Student: The target is a bacterial MmcQ/YjbR family DNA-binding protein: MTPTVFRKLALSMPGAVEGAHGGHADFRAGTGGKVFASLGYPDDAWAVVKLAPEQQEMLVASAPDVFVPVKGTWGLRGNTQLRLATADTTTAKSALTMAWQGVTAKKEVPTPRKRGEGGARRA

The starting nanobody is: QLQLVESGGGLVQAGGSLRLSCTASGSPDVMGWFRQGPGKEREFVASINLNKGSTYYVDSVKGRFTISRDNAKNTLYLQMNSLKSEDTAVYYCAALQFSDNGISMHWGKGTRVTVSS

Modelled complex:
């Protein structure tokens, strides 16, 4: 998919608004809301979605050609790169929906609250 | 709504074996296991893509644990061999279900595995 299509999908989330900082688009859950996604990091081939760490682990395991963790502590917290060239619109919309829900939903009773040290993952 | 029910946890001596089961009430696209040891964060253990058949394991369990499925029983297994005290944890089944409306993630209640020295 293209950055333009990804932008359209991100803005289809309820109340989503586009911002920018440093020349890169970000997407927020409402004016003054939290960022759930961005475009252009680390370059124009990529988007980022803010997922729960367990969501990231399962998506990276199932679609490693699309999903890659952001390096370092950001990745351990669930920030996930999405490769635009390999992503289809259904997968991208699903990841955006999960990210949007993560910044807007009331806290549920999840079995874990956070992930420990990073584990190895392979295709 | 997709529900996951784990079983097969228990007490086992180091070097022993145990098989965990997880029965799904629907047809998930990816299933896997996470674990949370005493005083530790939850960590990924293994997963299987039920459409592609590909499997993933964390390095600490490779060669000892095997994830598999029985489609007729809609059941995921984790065969755990050569168990170590560090494998002591609550083991949670997890699933991703893909639909036209998005991806949902579902969790079981967990099953306790205790490995005694």
């Amino acid at each position: 998919m293209t950055p333009t299509v990804f932008r359209k999908l991100a803005l289809s989330m309820p109340g989503a608004v586009e911002g920018a900082h440093g020349g890169h688009a970000d997407f927020r859950a409402g004016t003054g809301g939290k960022v759930f996604a961005s475009l252009g990091y680390p370059d124009d081939a990529w988007a980022v979605v803010k997922l729960a760490p367990e969501q990231q682990e399962m998506l990276v395991a199932s679609a490693p050609d699309v999903f890659v963790p952001v390096k370092g502590t950001w990745g351990l917290r669930g920030n996930t790169q999405l490769r635009l060239a390999t992503a289809d619109t259904t997968t991208a919309k699903s990841a955006l929906t999960m990210a949007w829900q993560g910044v807007t939903a009331k806290k549920e009773v999840p079995t874990p609250r956070k992930r420990g040290e990073g584990g190895a993952r392979r295709a | 709504q997709l529900q996951l029910v784990e079983s097969g946890g228990g007490l086992v001596q180091a070097g022993g074996s145990l098989r965990l089961s997880c029965t799904a009430s629907g047809s998930p696209d990816v299933m896997g296991w996470f674990r949370q040891g005493p005083g530790k964060e939850r960590e990924f253990v293994a997963s299987i893509n039920l459409n592609k058949g590909s499997t993933y394991y964390v390095d600490s369990v490779k060669g000892r644990f095997t994830i598999s499925r029985d489609n007729a029983k809609n059941t995921l297994y984790l065969q755990m061999n050569s168990l170590k005290s560090e494998d002591t944890a609550v083991y949670y089944c997890a699933a991703l279900q893909f639909s036209d409306n998005g991806i949902s993630m579902h969790w079981g209640k967990g099953t306790r595995v205790t490995v005694s020295s």

Tutor: All the structures and outcomes here are computational predictions, judged at the interface, rather than measurements.

Student: Numbering sequentially along each chain, what does F98N/M105N do in the nanobody?

Tutor: It ranks worse than the starting design, which remains the parent. Two hydrophobic side chains become small amides, but neither design has a reliable pose, so contacts cannot explain the result.

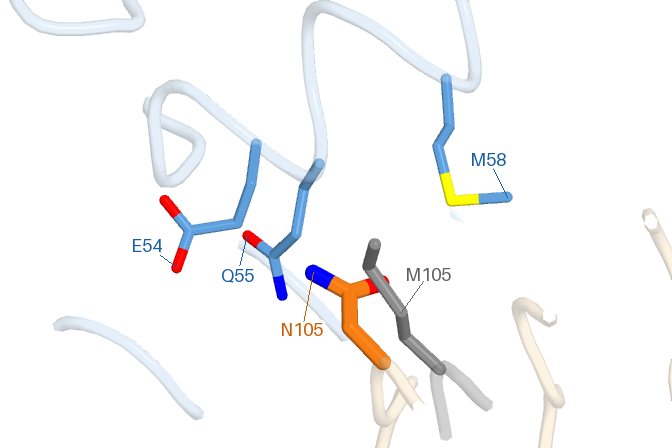
Binder M105N beside target E54, Q55 and M58, with the old side chain gray, the new one orange and target residues blue. Only one of the repeated predictions is pictured each time, with dashes for its possible hydrogen bonds; a bond that most other predictions lack is treated as absent in the text.

Student: What about A95T/L96Y?

Tutor: This pair is expected to reduce affinity. Both binder side chains grow and gain a hydroxyl, though where they would meet the target is uncertain.

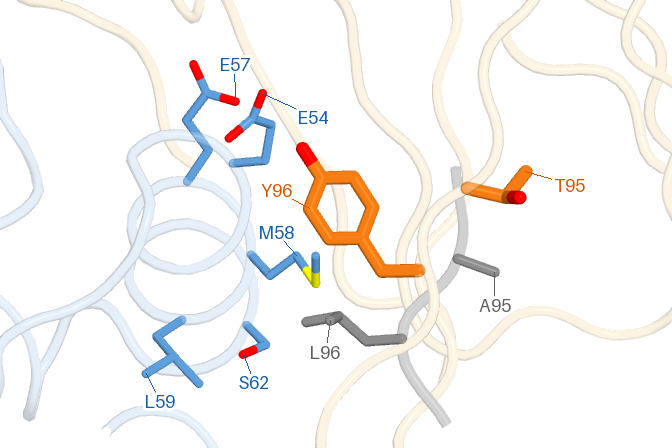
Binder A95T/L96Y with target E54, E57, M58, L59 and S62.

Student: And M31R?

Tutor: It ranks worse. A positive charge replaces a hydrophobic side chain, again without a dependable pose to interpret.

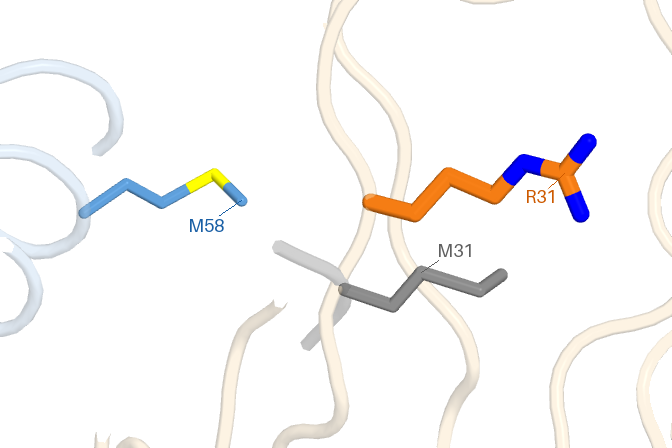
Binder M31R near target M58.

Student: How does G32D/F98H fare?

Tutor: Affinity is expected to fall. The binder gains a carboxylate and trades a phenyl ring for a more polar one, while its placement stays unresolved.

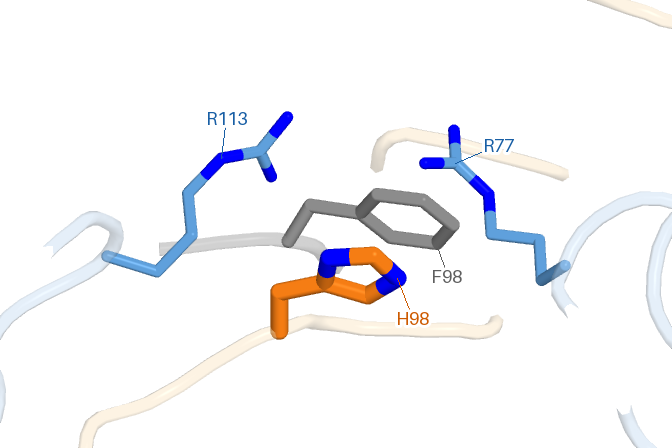
Binder F98H with target R77 and R113, the parent overlaid on the variant's pose.

Student: What does N101S do?

Tutor: The ranking is essentially unchanged, so the parent stays. Exchanging these small polar residues leaves the pose in doubt.

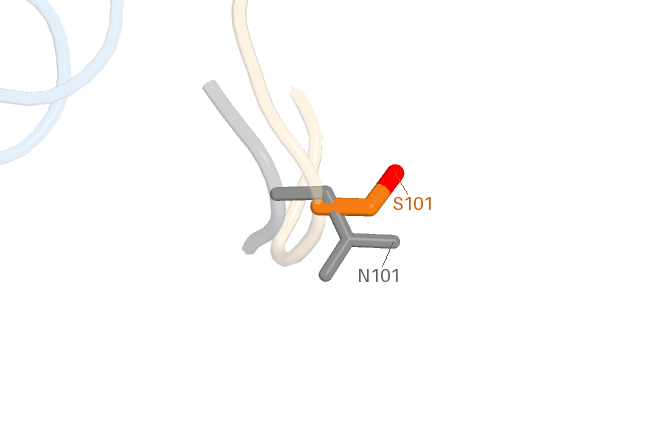
Binder N101S, the parent overlaid on the variant's pose, with no target residue near enough to draw.

Student: And V30S?

Tutor: It ranks far better and becomes the parent. A credible pose emerges, with binder S30 resting against target A61 and S62 and hydrogen bonding to S62. Valine has no hydroxyl to offer, so a small polar side chain plausibly suits this helix end better.

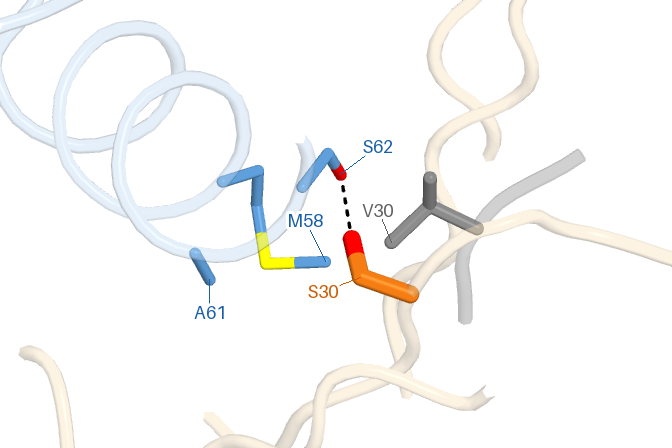
Binder V30S beside target M58, A61 and S62.

Student: From that parent, what does S30V/K52R do?

Tutor: It is expected to reduce affinity sharply. Restoring valine removes the hydroxyl that bonds to target S62, and the pose becomes uncertain. Binder K52 has no consistent target contact in the parent, making the reversion the likelier cause.

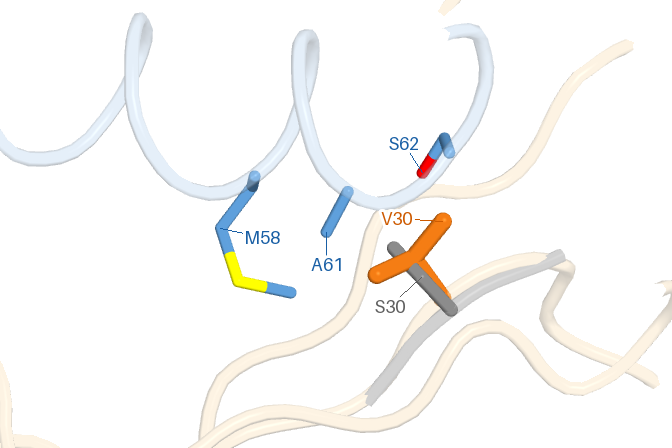
Binder S30V with target M58, A61 and S62, the variant overlaid on the parent's pose.

Student: What happens with M105S?

Tutor: The design ranks far worse. In the parent, binder M105 lies against target E54, Q55 and M58; with serine, no reliable pose remains. Serine is probably too short and polar to cover that stretch of helix.

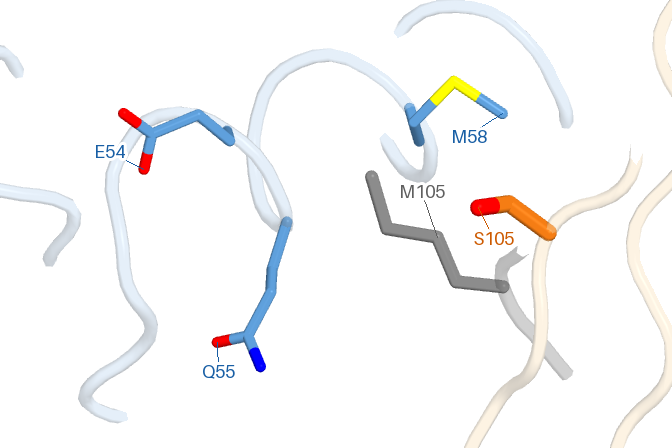
Binder M105S beside target E54, Q55 and M58.

Student: How about S47F/F98V?

Tutor: A large loss of affinity is expected, and the binder's placement becomes unclear. In the parent, binder F98 nestles against target L59, S62, A63 and F67, whereas binder S47 only grazes target A61. Valine may underfill the first site, or phenylalanine crowd the second; this trial cannot separate them.

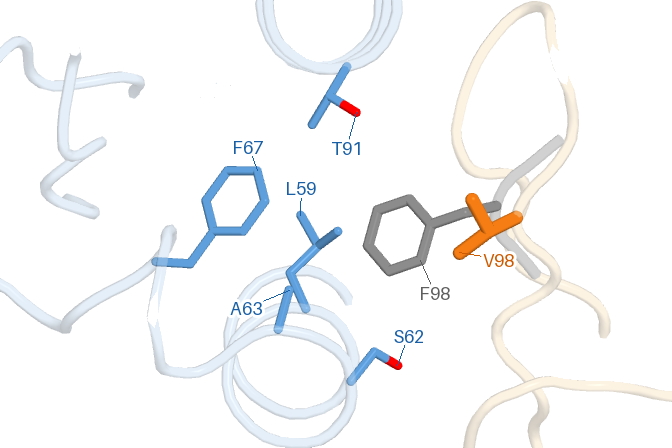
Binder F98V with target L59, S62, A63, F67 and T91, the variant overlaid on the parent's pose.

Student: And K52R/M105Q?

Tutor: It ranks far worse, with no trustworthy pose. Glutamine is roughly as long as methionine, which suggests that the contact with target E54, Q55 and M58 needs hydrophobic character as well as reach. However, K52R may contribute too.

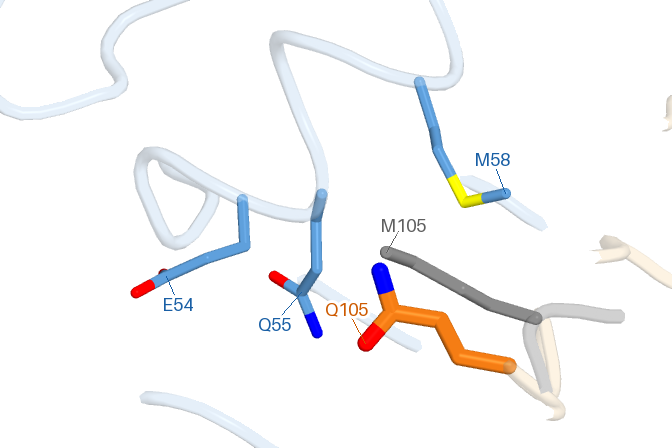
Binder M105Q near target E54, Q55 and M58.

Student: What does I103M give?

Tutor: It is expected to reduce affinity greatly. Either residue touches target L59, S94, A95 and M98 and makes a backbone hydrogen bond to S94. Yet the pose shifts: binder S30 leaves target A61, binder N49 loses its hydrogen bond to the A61 backbone, and binder F98 leaves target L59. The longer, unbranched methionine may fit only by displacing the rest of the interface.

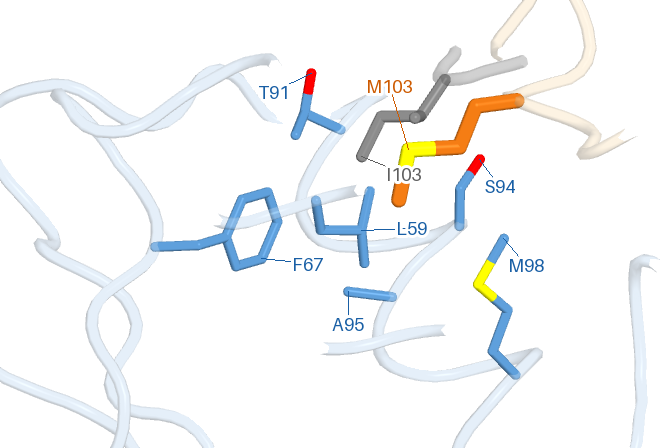
Binder I103M among target L59, F67, T91, S94, A95 and M98.

Student: What about S30W/L96I?

Tutor: That ranks worse. Binder W30 touches target M58, A61 and S62 but lacks serine's hydrogen bond, while binder I96 keeps leucine's contacts with target M58 and L59. The pose moves, gaining some packing, such as binder W107 against target M58, but losing other contacts, including binder N49's bond to the target A61 backbone. The new packing apparently fails to compensate, though neither substitution is isolated.

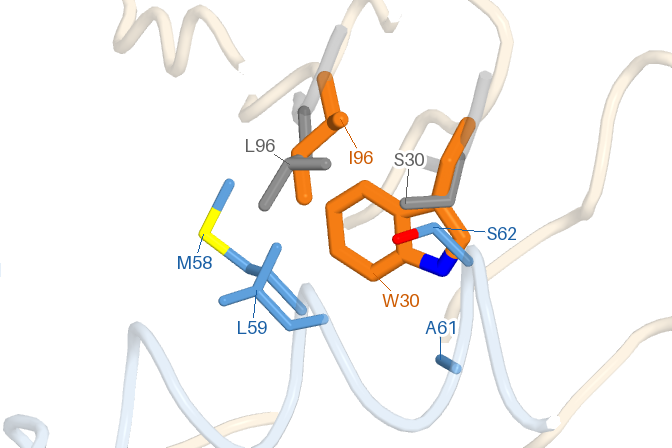
Binder S30W/L96I with target M58, L59, A61 and S62.

Student: And Y56I/A94V?

Tutor: This pair is expected to enhance affinity, and both substitutions join V30S in the parent. Binder Y56 only brushes target E57, and I56 has no stable contact. Binder V94 meets target M58 as alanine does, perhaps more snugly given its extra methyl groups. A salt bridge also appears between binder R42 and target E54. Neither substitution can be credited alone.

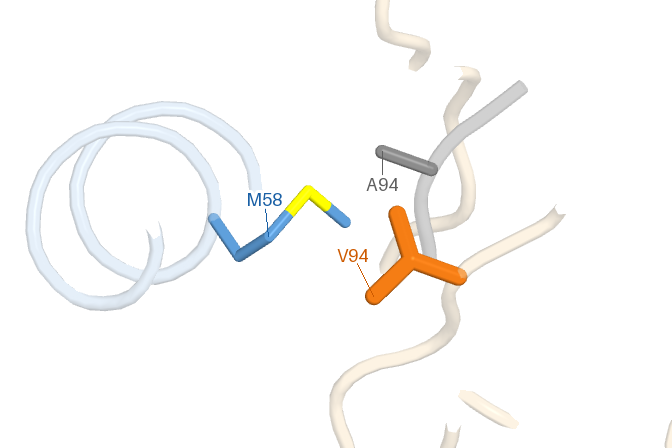
Binder A94V beside target M58.

Student: How does S30V/V94A compare with that parent?

Tutor: It ranks far worse. Binder S30 hydrogen bonds to target S62 and the M58 backbone; valine touches both but bonds to neither. Binder A94 now scarcely reaches target M58. As the pose shifts, binder N49 loses its bond to the target S62 backbone, and binder F98 parts from target L59 and F67. This fits a role for serine in positioning the binder, although both reversions may matter.

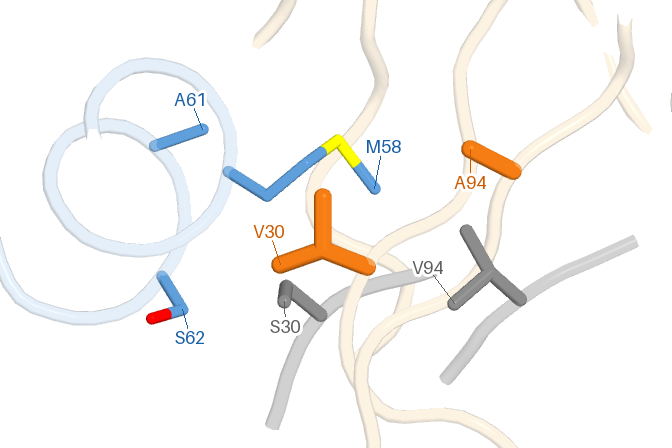
Binder S30V/V94A with target M58, A61 and S62.

Student: What does F98Y do?

Tutor: Expected affinity drops steeply. Phenylalanine sits against target L59, S62, A63 and F67, whereas tyrosine only skims L59, S62, A63 and T91. The binder moves, and its S30 loses the hydrogen bonds to target M58 and S62. This largely hydrophobic site seems to accommodate the added hydroxyl poorly.

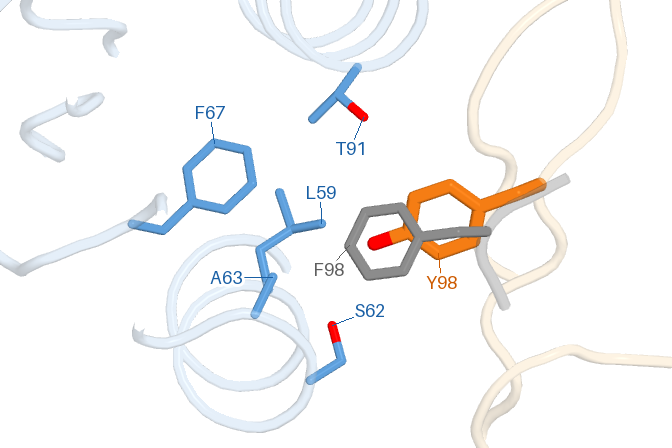
Binder F98Y among target L59, S62, A63, F67 and T91.

Student: And F98L/I103V?

Tutor: The pair ranks worse. Binder L98 retains only the contact with target S62. Binder V103 keeps most of isoleucine's contacts, including the backbone hydrogen bond, while exchanging target A95 for T91. The pose shifts, and binder N49's bond to the target S62 backbone disappears. Lost ring packing is a plausible cause, but the substitutions come together.

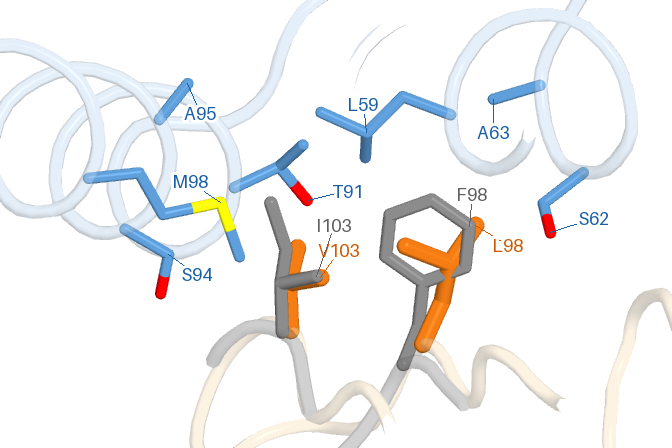
Binder F98L/I103V with target L59, S62, A63, T91, S94, A95 and M98.

Student: What about F98G?

Tutor: It is expected to reduce affinity severely. Glycine has no side chain to place against target L59, S62, A63 and F67, and no convincing pose remains. The empty space, perhaps with added loop flexibility, could explain this.

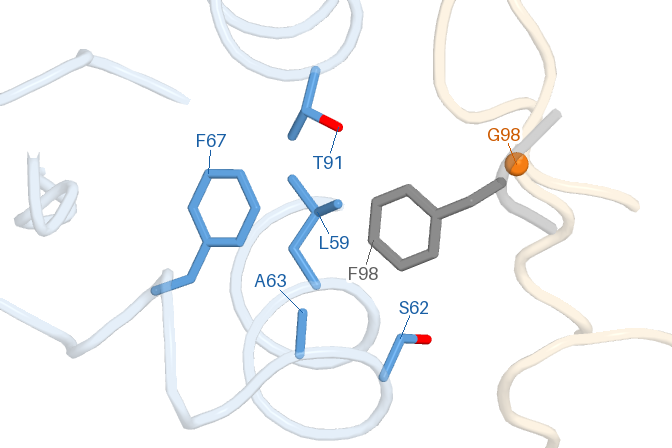
Binder F98G with target L59, S62, A63, F67 and T91, the variant overlaid on the parent's pose.

Student: Which design ranks best overall?

Tutor: The one carrying V30S/Y56I/A94V, which ranks far better than the start and has an interface predicted with moderate confidence: QLQLVESGGGLVQAGGSLRLSCTASGSPDSMGWFRQGPGKEREFVASINLNKGSTIYVDSVKGRFTISRDNAKNTLYLQMNSLKSEDTAVYYCVALQFSDNGISMHWGKGTRVTVSS

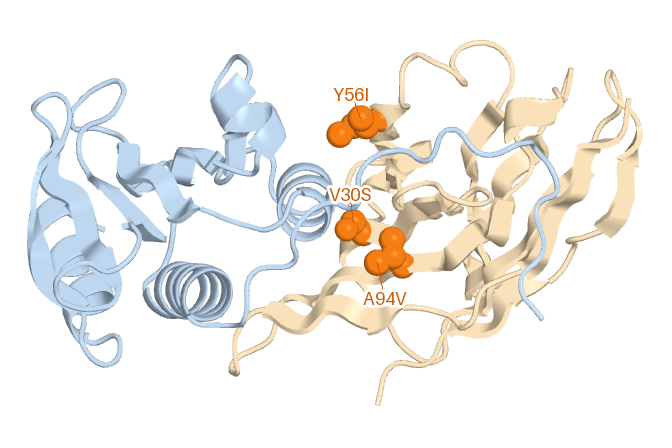
The whole complex, with the target pale blue, the binder pale orange and the V30S/Y56I/A94V side chains as orange spheres.

Student: What does this target want from a binder?

Tutor: The predictions favor hydrophobic cover around target M58 and L59, bordered by polar contacts. On the binder, that means phenylalanine at 98 reaching target L59 and F67, branched isoleucine at 103 against target L59, S94, A95 and M98, and methionine at 105 along target E54, Q55 and M58. Binder F34, V94 and L96 also surround target M58, with V94 favored in company with I56.

At the edges, they favor a small hydrogen bonding serine at binder position 30, facing target M58 and S62. Binder N49 bonds to the backbone of target A61 and S62, and binder R42 pairs with target E54, though no trial varies either.

The predictions argue against methionine at 103, serine at 105, and tyrosine or glycine at 98. Valine at 30 is also disfavored, as are, on the weaker evidence of paired substitutions, tryptophan at 30, amides at 105 and smaller aliphatic residues at 98.